# Fitting a minibinder to a DUF1579 protein

The site on this DUF1579 domain-containing protein from Cytophagales poses a mixed chemical problem. Its strands expose greasy and aromatic side chains beside small polar ones, while its loops carry both positive and negative charge. A binder has to cover the nonpolar surface without stranding the polar groups.

Target: MKSLPTIMVLLISMQLAAQTPDFSAICKSEMKQLEYMVGDWKGEAIVQTRNGPITVNQTEHIEWRLDGVLLAIEGTGKQNNEVTFNAIAIVNYNPYSKQYQFRSYTKEGNSTDAYFKILEANKFEWGFDIPSGGKVKYTITLDPANKTWYELGHYSPDGKTWMKSIEMNLVKL

Starting binder, 69 residues: MSTRAEVQYAMVLFYQGNPKLAIEELEDILEEKGFSLDTGDMTDGEKVQAYMDFIYDNPEYFFDEEDEE

In silico complex, binder last:
């Protein structure tokens, strides 16, 4: 019964393939939604302070890691030609939770876990809770036609009232 | 913005990777309340931690009942 044993083997193989998703491929596919970010960016960030807004000269260097599974984002900000801001963020898609994750690291040894969401094509939101209280939220808008990255950040001390904290305008190099 | 919100915002600057702005914000808050801490030999991260520890160890000088949320 050549056809019956062959059918059983094919069904088993098809069932095993259906039950073991290629998570690496899923991660890479979901991460391609961020592909326009890859490269180098330059522009200005306006940061709110107690003494009014300040201008920071910002650069971002963005590359794939782990064969397209991770996006590594290194930001550097300068005031008067002195580095005053530096952080690395890693973005991934977790195929088990079906969510993007954003984790940042600083030279002071801090790491921060943040949510990351795709609101629509080329528009993202990320944010986190502050350990001492409050919330932060950032919206990224990419415009490939003009090669721009616009980012607007807000802070809320109570989760209800939101105040602008940062506004960033970058161009792709 | 309340003093608690201002202290929290300084921590946003710190967690963003901007320790020098966080230090400036915290030092301004401390000075406004009449305090000056000797942190001259500390790293930026150590300064932020020292200022945060002092503020939260002495809440009666920085926070009122409206800030206790």
């Amino acid at each position: 019964m050549k056809s019956l044993p062959t059918i059983m083997v094919l069904l088993i193989s098809m069932q095993l393939a259906a039950q073991t998703p290629d998570f690496s491929a899923i991660c890479k596919s979901e991460m391609k939604q961020l592909e326009y970010m890859v490269g180098d960016w330059k522009g200005e960030a306006i940061v709110q302070t107690r003494n009014g807004p300040i201008t920071v000269n910002q650069t971002e260097h963005i590359e794939w890691r782990l064969d397209g599974v991770l996006l590594a984002i290194e930001g550097t900000g300068k005031q008067n030609n002195e580095v005053t801001f530096n952080a690395i963020a890693i973005v991934n898609y977790n195929p088990y939770s079906k969510q993007y994750q954003f984790r940042s690291y600083t030279k002071e040894g801090n790491s921060t876990d943040a949510y990351f969401k795709i609101l629509e094509a080329n528009k993202f939101e990320w944010g986190f809770d502050i350990p001492s209280g409050g919330k932060v939220k950032y919206t990224i808008t990419l415009d490939p036609a003009n090669k721009t990255w616009y980012e607007l950040g807000h802070y809320s001390p109570d989760g209800k009232t939101w105040m602008k904290s940062i506004e960033m305008n970058l161009v792709k190099l | 913005m309340s003093t608690r919100a201002e202290v929290q915002y300084a921590m946003v600057l710190f967690y963003q990777g901007n320790p020098k702005l966080a230090i400036e914000e915290l030092e301004d808050i401390l000075e406004e309340k009449g305090f000056s801490l000797d942190t001259g030999d500390m790293t930026d991260g150590e300064k932020v931690q020292a200022y945060m520890d002092f503020i939260y160890d002495n809440p009666e000088y920085f926070f009122d009942e409206e800030d206790e949320e």

All structures and binding effects here are computed, so however plausible they look, none has been measured. Each round makes swaps in the template, the best design so far, and is judged against it.

## Round 1: V12N

V12N renders the binder neither more nor less potent in the prediction. In helix 1, the valine lies against target I130, V136 and Y155. Asparagine keeps I130 and hydrogen-bonds to target Y138, perhaps offsetting the lost packing. V12 stays.

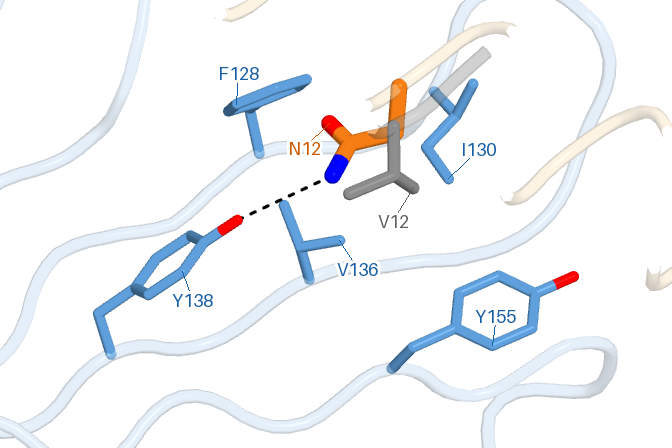
V12N beside target I130, V136, Y138 and Y155, with the old side chain gray, the new one orange and target residues blue. The close-ups each come from a single predicted structure, whose polar contacts are dashed; only those that persist from model to model count as bonds in the text.

## Round 2: P19A

In silico, P19A should not alter affinity. Alanine rests against target E108 from helix 2, as proline does. Binder G17 loses its backbone hydrogen bond to target N86, and binder D44 nears the like-charged E108, without evident net cost. P19 stays.

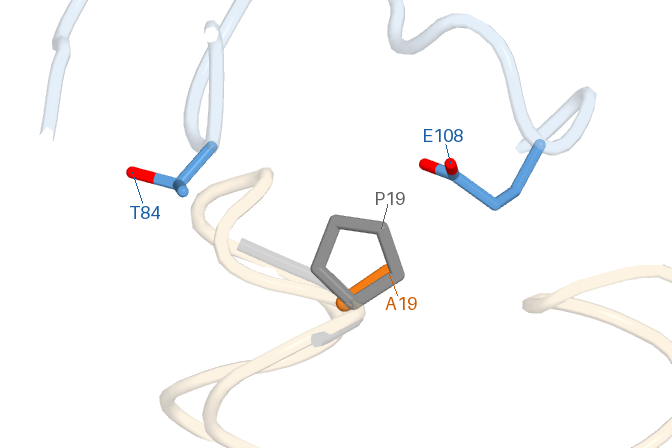
P19A with target T84 and E108.

## Round 3: Y9I/V12Y/Q16V/N18I

The binder with Y9I/V12Y/Q16V/N18I is predicted to underperform the template by far, and cannot be placed reliably. The swaps remove the side chains that hydrogen-bond to the target's Q48 backbone and Y138, add bulk beside target I130, and change the loop residue touching target F85. No single swap can be blamed, and all are dropped.

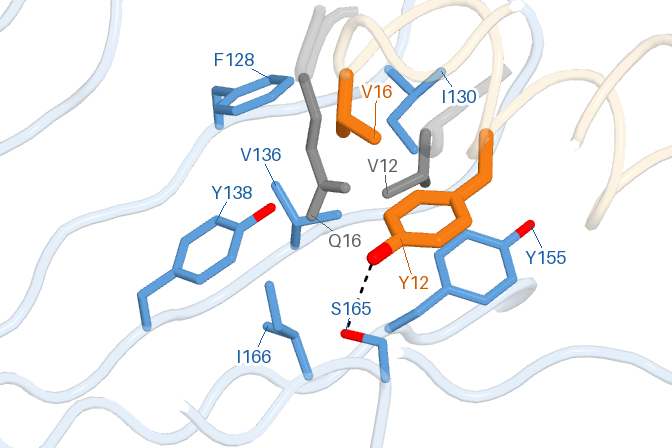
V12Y and Q16V with target F128, I130, V136, Y138 and Y155.

## Round 4: Y9F

Variant Y9F shows a predicted loss in affinity, with no dependable pose. The helix 1 tyrosine sits against target Y155 and S165 and hydrogen-bonds to the target backbone at Q48. Phenylalanine lacks only the hydroxyl, suggesting that the ring alone is insufficient. Y9 stays.

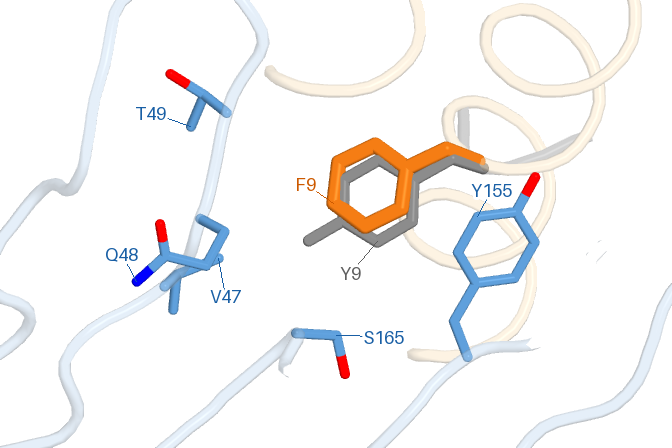
Y9F with target Q48, Y155 and S165.

## Round 5: Y9K

Y9K renders the binder less potent in the model, again leaving its placement uncertain. Lysine can donate hydrogen bonds, but a flexible, charged chain is probably a poor substitute for a flat ring against target Y155. The swap is dropped.

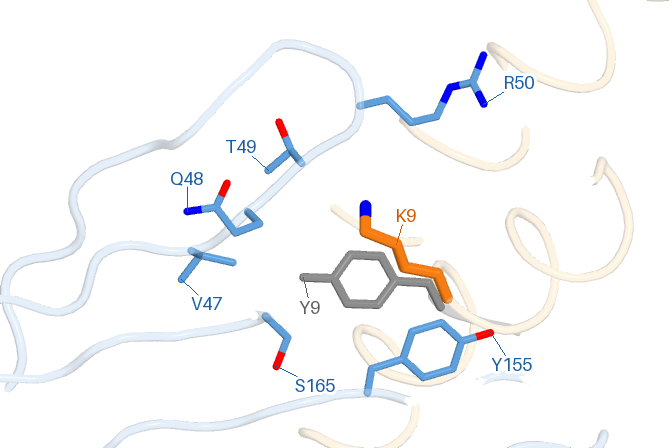
Y9K with target Q48, R50, Y155 and S165.

## Round 6: Y15Q

In silico, Y15Q should raise affinity greatly. The tyrosine, late in helix 1, only leans on target N110. Glutamine keeps that contact and hydrogen-bonds to target T112 and the S111 backbone. Its binder neighbors gain hydrogen bonds too: the F14 backbone to N110, and Q16 to T112. A slim amide seems to suit this polar strand better than a bulky ring. This becomes the template.

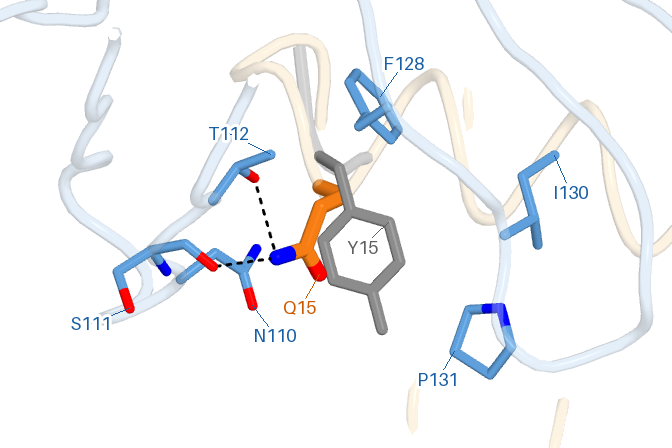
Y15Q with target N110, S111 and T112.

## Round 7: Q8G

The binder with Q8G is predicted to match the template. Glycine gives up the glutamine's hydrogen bonds from helix 1 to target S132 and Y155, while the backbone of binder Y9 gains one to Y155. That may compensate, or the amide may contribute little. Q8 stays.

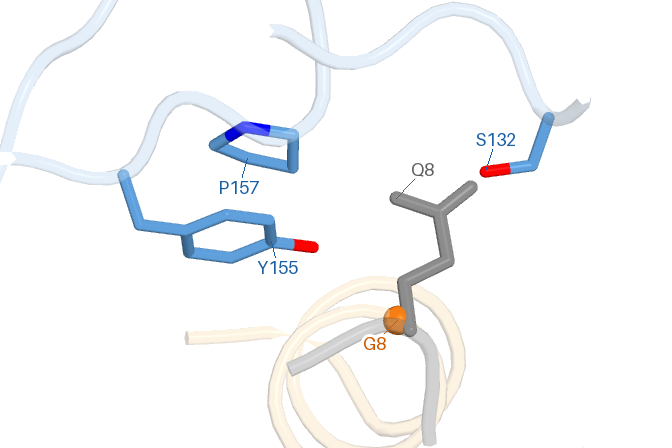
Q8G with target S132, Y155 and P157.

## Round 8: F14M/Q15K/E25M/E32D

Variant F14M/Q15K/E25M/E32D shows a computed loss in affinity. K15 only grazes the target strand, forfeiting the hydrogen bonds to S111 and T112, and M14 no longer packs against target N110. On helix 2, M25 loses target T49 and the bond to the R50 backbone, while D32 keeps the salt bridge to R50. Losing Q15 is a plausible cause, though not isolated. The set is dropped.

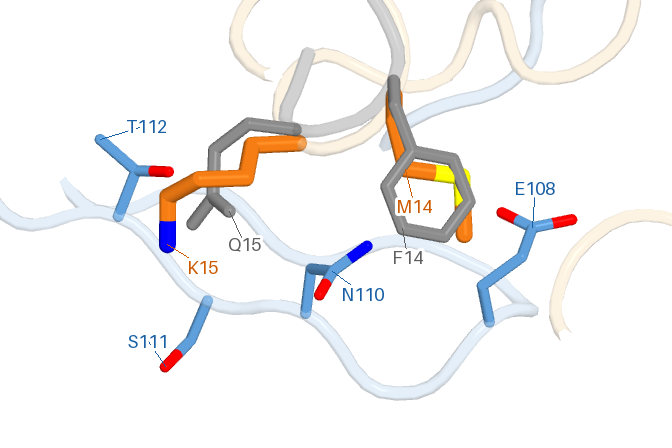
Q15K and F14M with target E108, N110, S111 and T112.

## Round 9: A5G/E6K/E25M/I29T

A5G/E6K/E25M/I29T renders the binder far less potent in the prediction, and no reliable pose emerges. Binder E6, E25 and I29 all meet target R50 in the template. Lysine turns a salt bridge into likely repulsion, and threonine offers less greasy surface. Glycine may also loosen helix 1 beside target Y155 and P157. Their shares cannot be separated, and none is kept.

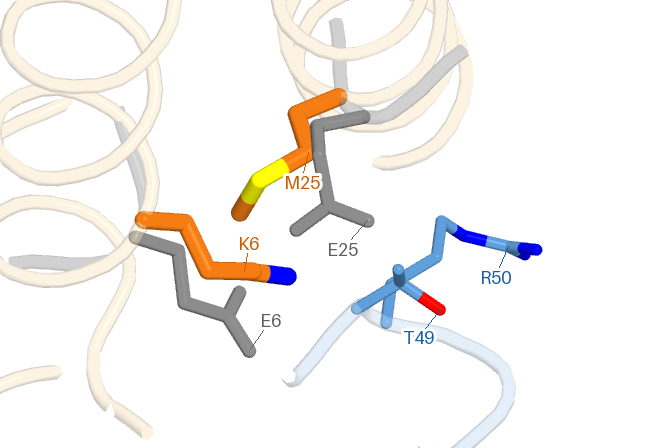
E25M and E6K with target T49 and R50.

## Round 10: F14G/D28E/I29A/E32I

In silico, F14G/D28E/I29A/E32I should lower affinity sharply. E28 gains a salt bridge to target R50, but A29 and I32 lose hold of that arginine, and binder E6 loses its bridge too. G14 strips away the ring that covers target E108 and N110. The new charge pair apparently cannot repay these losses, and the template stands.

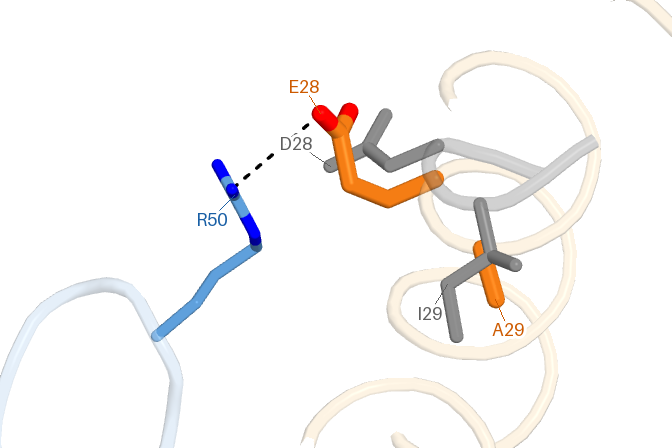
D28E and I29A with target R50, the old binder laid onto the new pose.

## Round 11: Q8N/F14L/Q16H/E25D

The binder with Q8N/F14L/Q16H/E25D is predicted to fall far short of the template. N8 trades target Y155 for the backbone around S132, and H16 leaves target T112 and F128 for Y138 and I166. L14 loses the backbone bond to target N110, while D25 retains the glutamate's contacts. Binder Q15, though unchanged, lets go of target N110 and S111, hinting that disturbing its neighbors is costly. All are dropped.

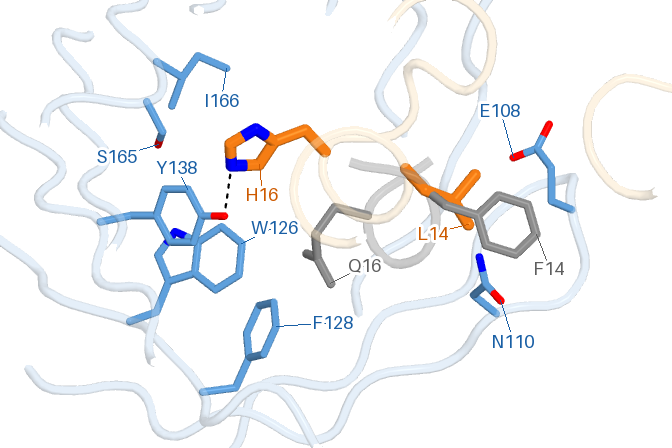
Q16H and F14L with target E108, N110, F128, Y138 and I166.

## Round 12: F14V

Variant F14V shows a large predicted loss in affinity and has no trustworthy pose. Valine is short and fits helices less readily, so it probably cannot replace the ring's broad contact with target E108 and N110. This swap alone shows how sensitive the position is. F14 stays.

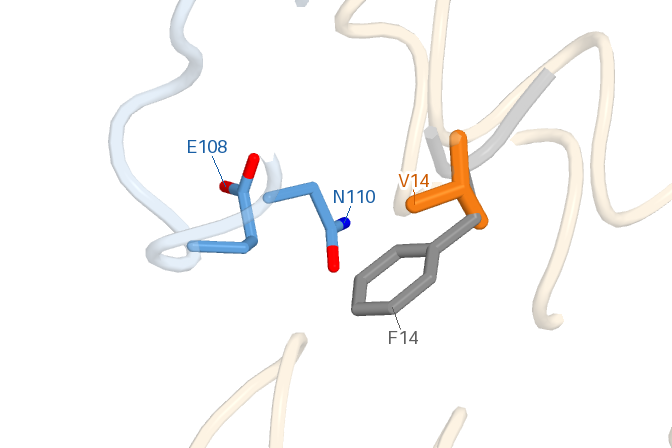
F14V with target E108 and N110.

## Round 13: Q16T/E25Y/D28S/E65P

Q16T/E25Y/D28S/E65P renders the binder more potent in the model. T16 stays against target F128 but drops the bond to T112. Y25 lies on target T49 and R50 without the glutamate's backbone bond, and S28 hydrogen-bonds to R50 in place of the aspartate's bond to target N51. P65, in the tail, has no lasting target contact. Binder E6 gains packing against R50, and Q8 against target I130 and Y155. A snugger fit may explain the gain, but no swap can take sole credit. All enter the template.

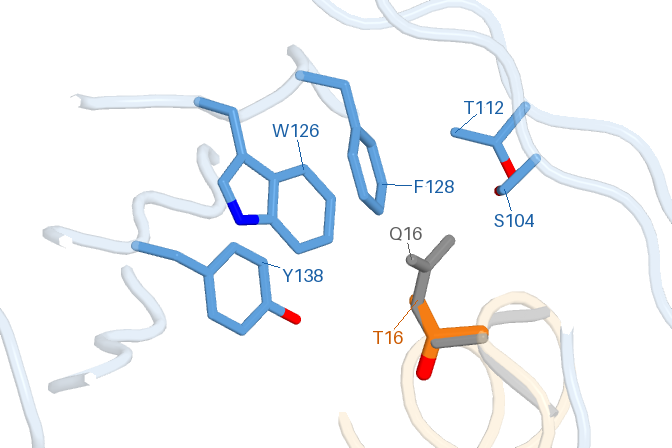
Q16T with target T112, F128 and Y138.

## Round 14: Q8E/Q15R/P19A/E32D

In silico, Q8E/Q15R/P19A/E32D should not alter affinity. E8, A19 and D32 preserve their predecessors' contacts. R15 gives up target N110 and S111, but still bonds to T112 and packs against it and F128, which may compensate. Binder A5 loses its bond to target Y155, and V12 its contact with I130. The template stands.

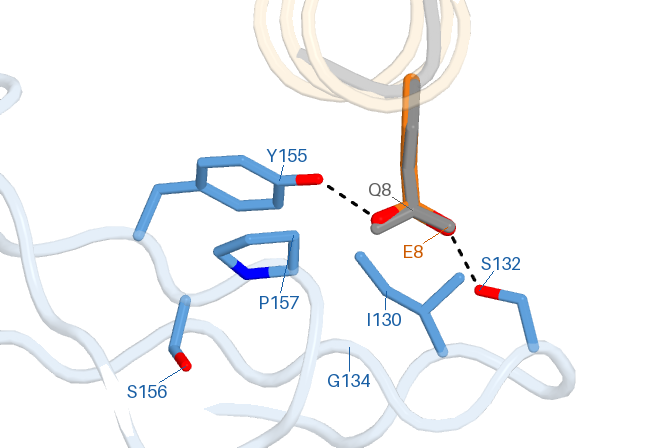
Q8E with target I130, S132, Y155 and P157.

## Round 15: Y9R

The binder with Y9R is predicted to underperform the template. Arginine reproduces the tyrosine's bond to the target's Q48 backbone and its packing on Y155 and S165, so the contacts do not explain the loss. With the phenylalanine and lysine results, it suggests a need for a rigid, neutral ring that can also hydrogen-bond. Y9 stays.

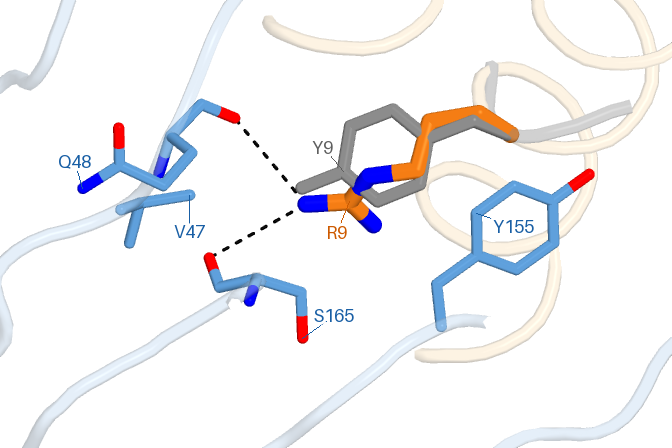
Y9R with target Q48, Y155 and S165.

## Round 16: N18H

Variant N18H shows no change in computed affinity. From the loop between the helices, histidine touches target F85 as asparagine does. Binder Q15 loses its contacts with target N110 and S111, and why this costs nothing overall is unclear. N18 stays.

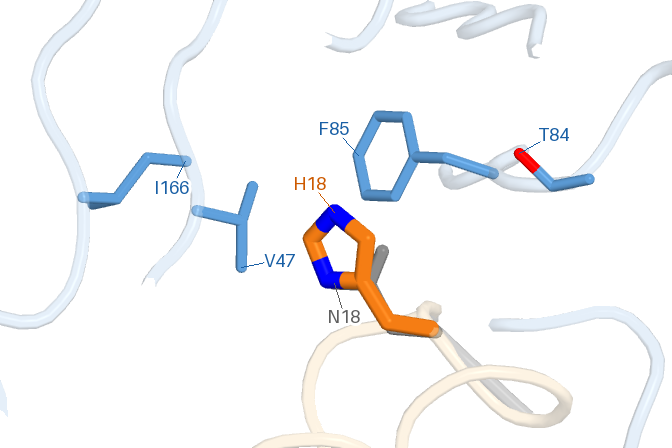
N18H with target T84 and F85.

## What this target wants

The best design is the round 13 template, carrying Y15Q/Q16T/E25Y/D28S/E65P. It has a confidently modelled interface and is predicted to bind far better than the start.

Final binder: MSTRAEVQYAMVLFQTGNPKLAIEYLESILEEKGFSLDTGDMTDGEKVQAYMDFIYDNPEYFFDPEDEE

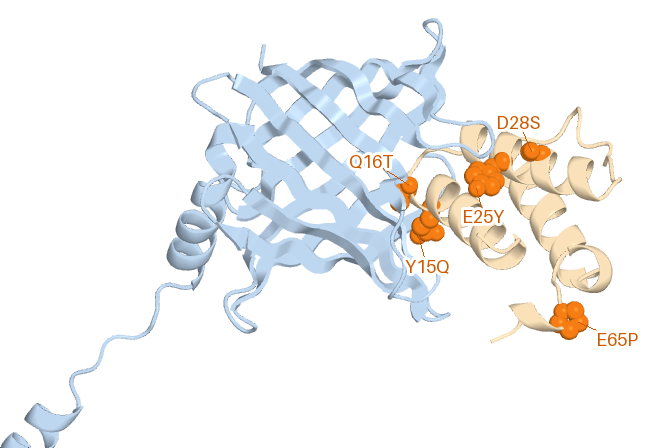
The final complex, target pale blue and binder pale orange, with side chains that differ from the start as orange spheres.

The predictions favor a helix 1 built around binder Y9, F14 and Q15. Position 9 wants tyrosine, reaching the target's Q48 backbone beside Y155. Position 14 wants a broad ring over target E108 and N110. Position 15 favors a hydrogen-bonding side chain that reaches target T112, with glutamine the best supported.

They also favor surrounding target R50 with acids at binder 6 and 32, packing from Y25 and I29, and hydrogen bonds from S28. This evidence, like that for T16 against target F128, comes only from combined swaps. Binder positions 8, 12, 18 and 19 tolerate the single swaps tried.

The models argue against replacing Y9, shrinking F14 or restoring tyrosine at 15 and, less firmly, against placing positive charge beside target R50 or stripping away its partners.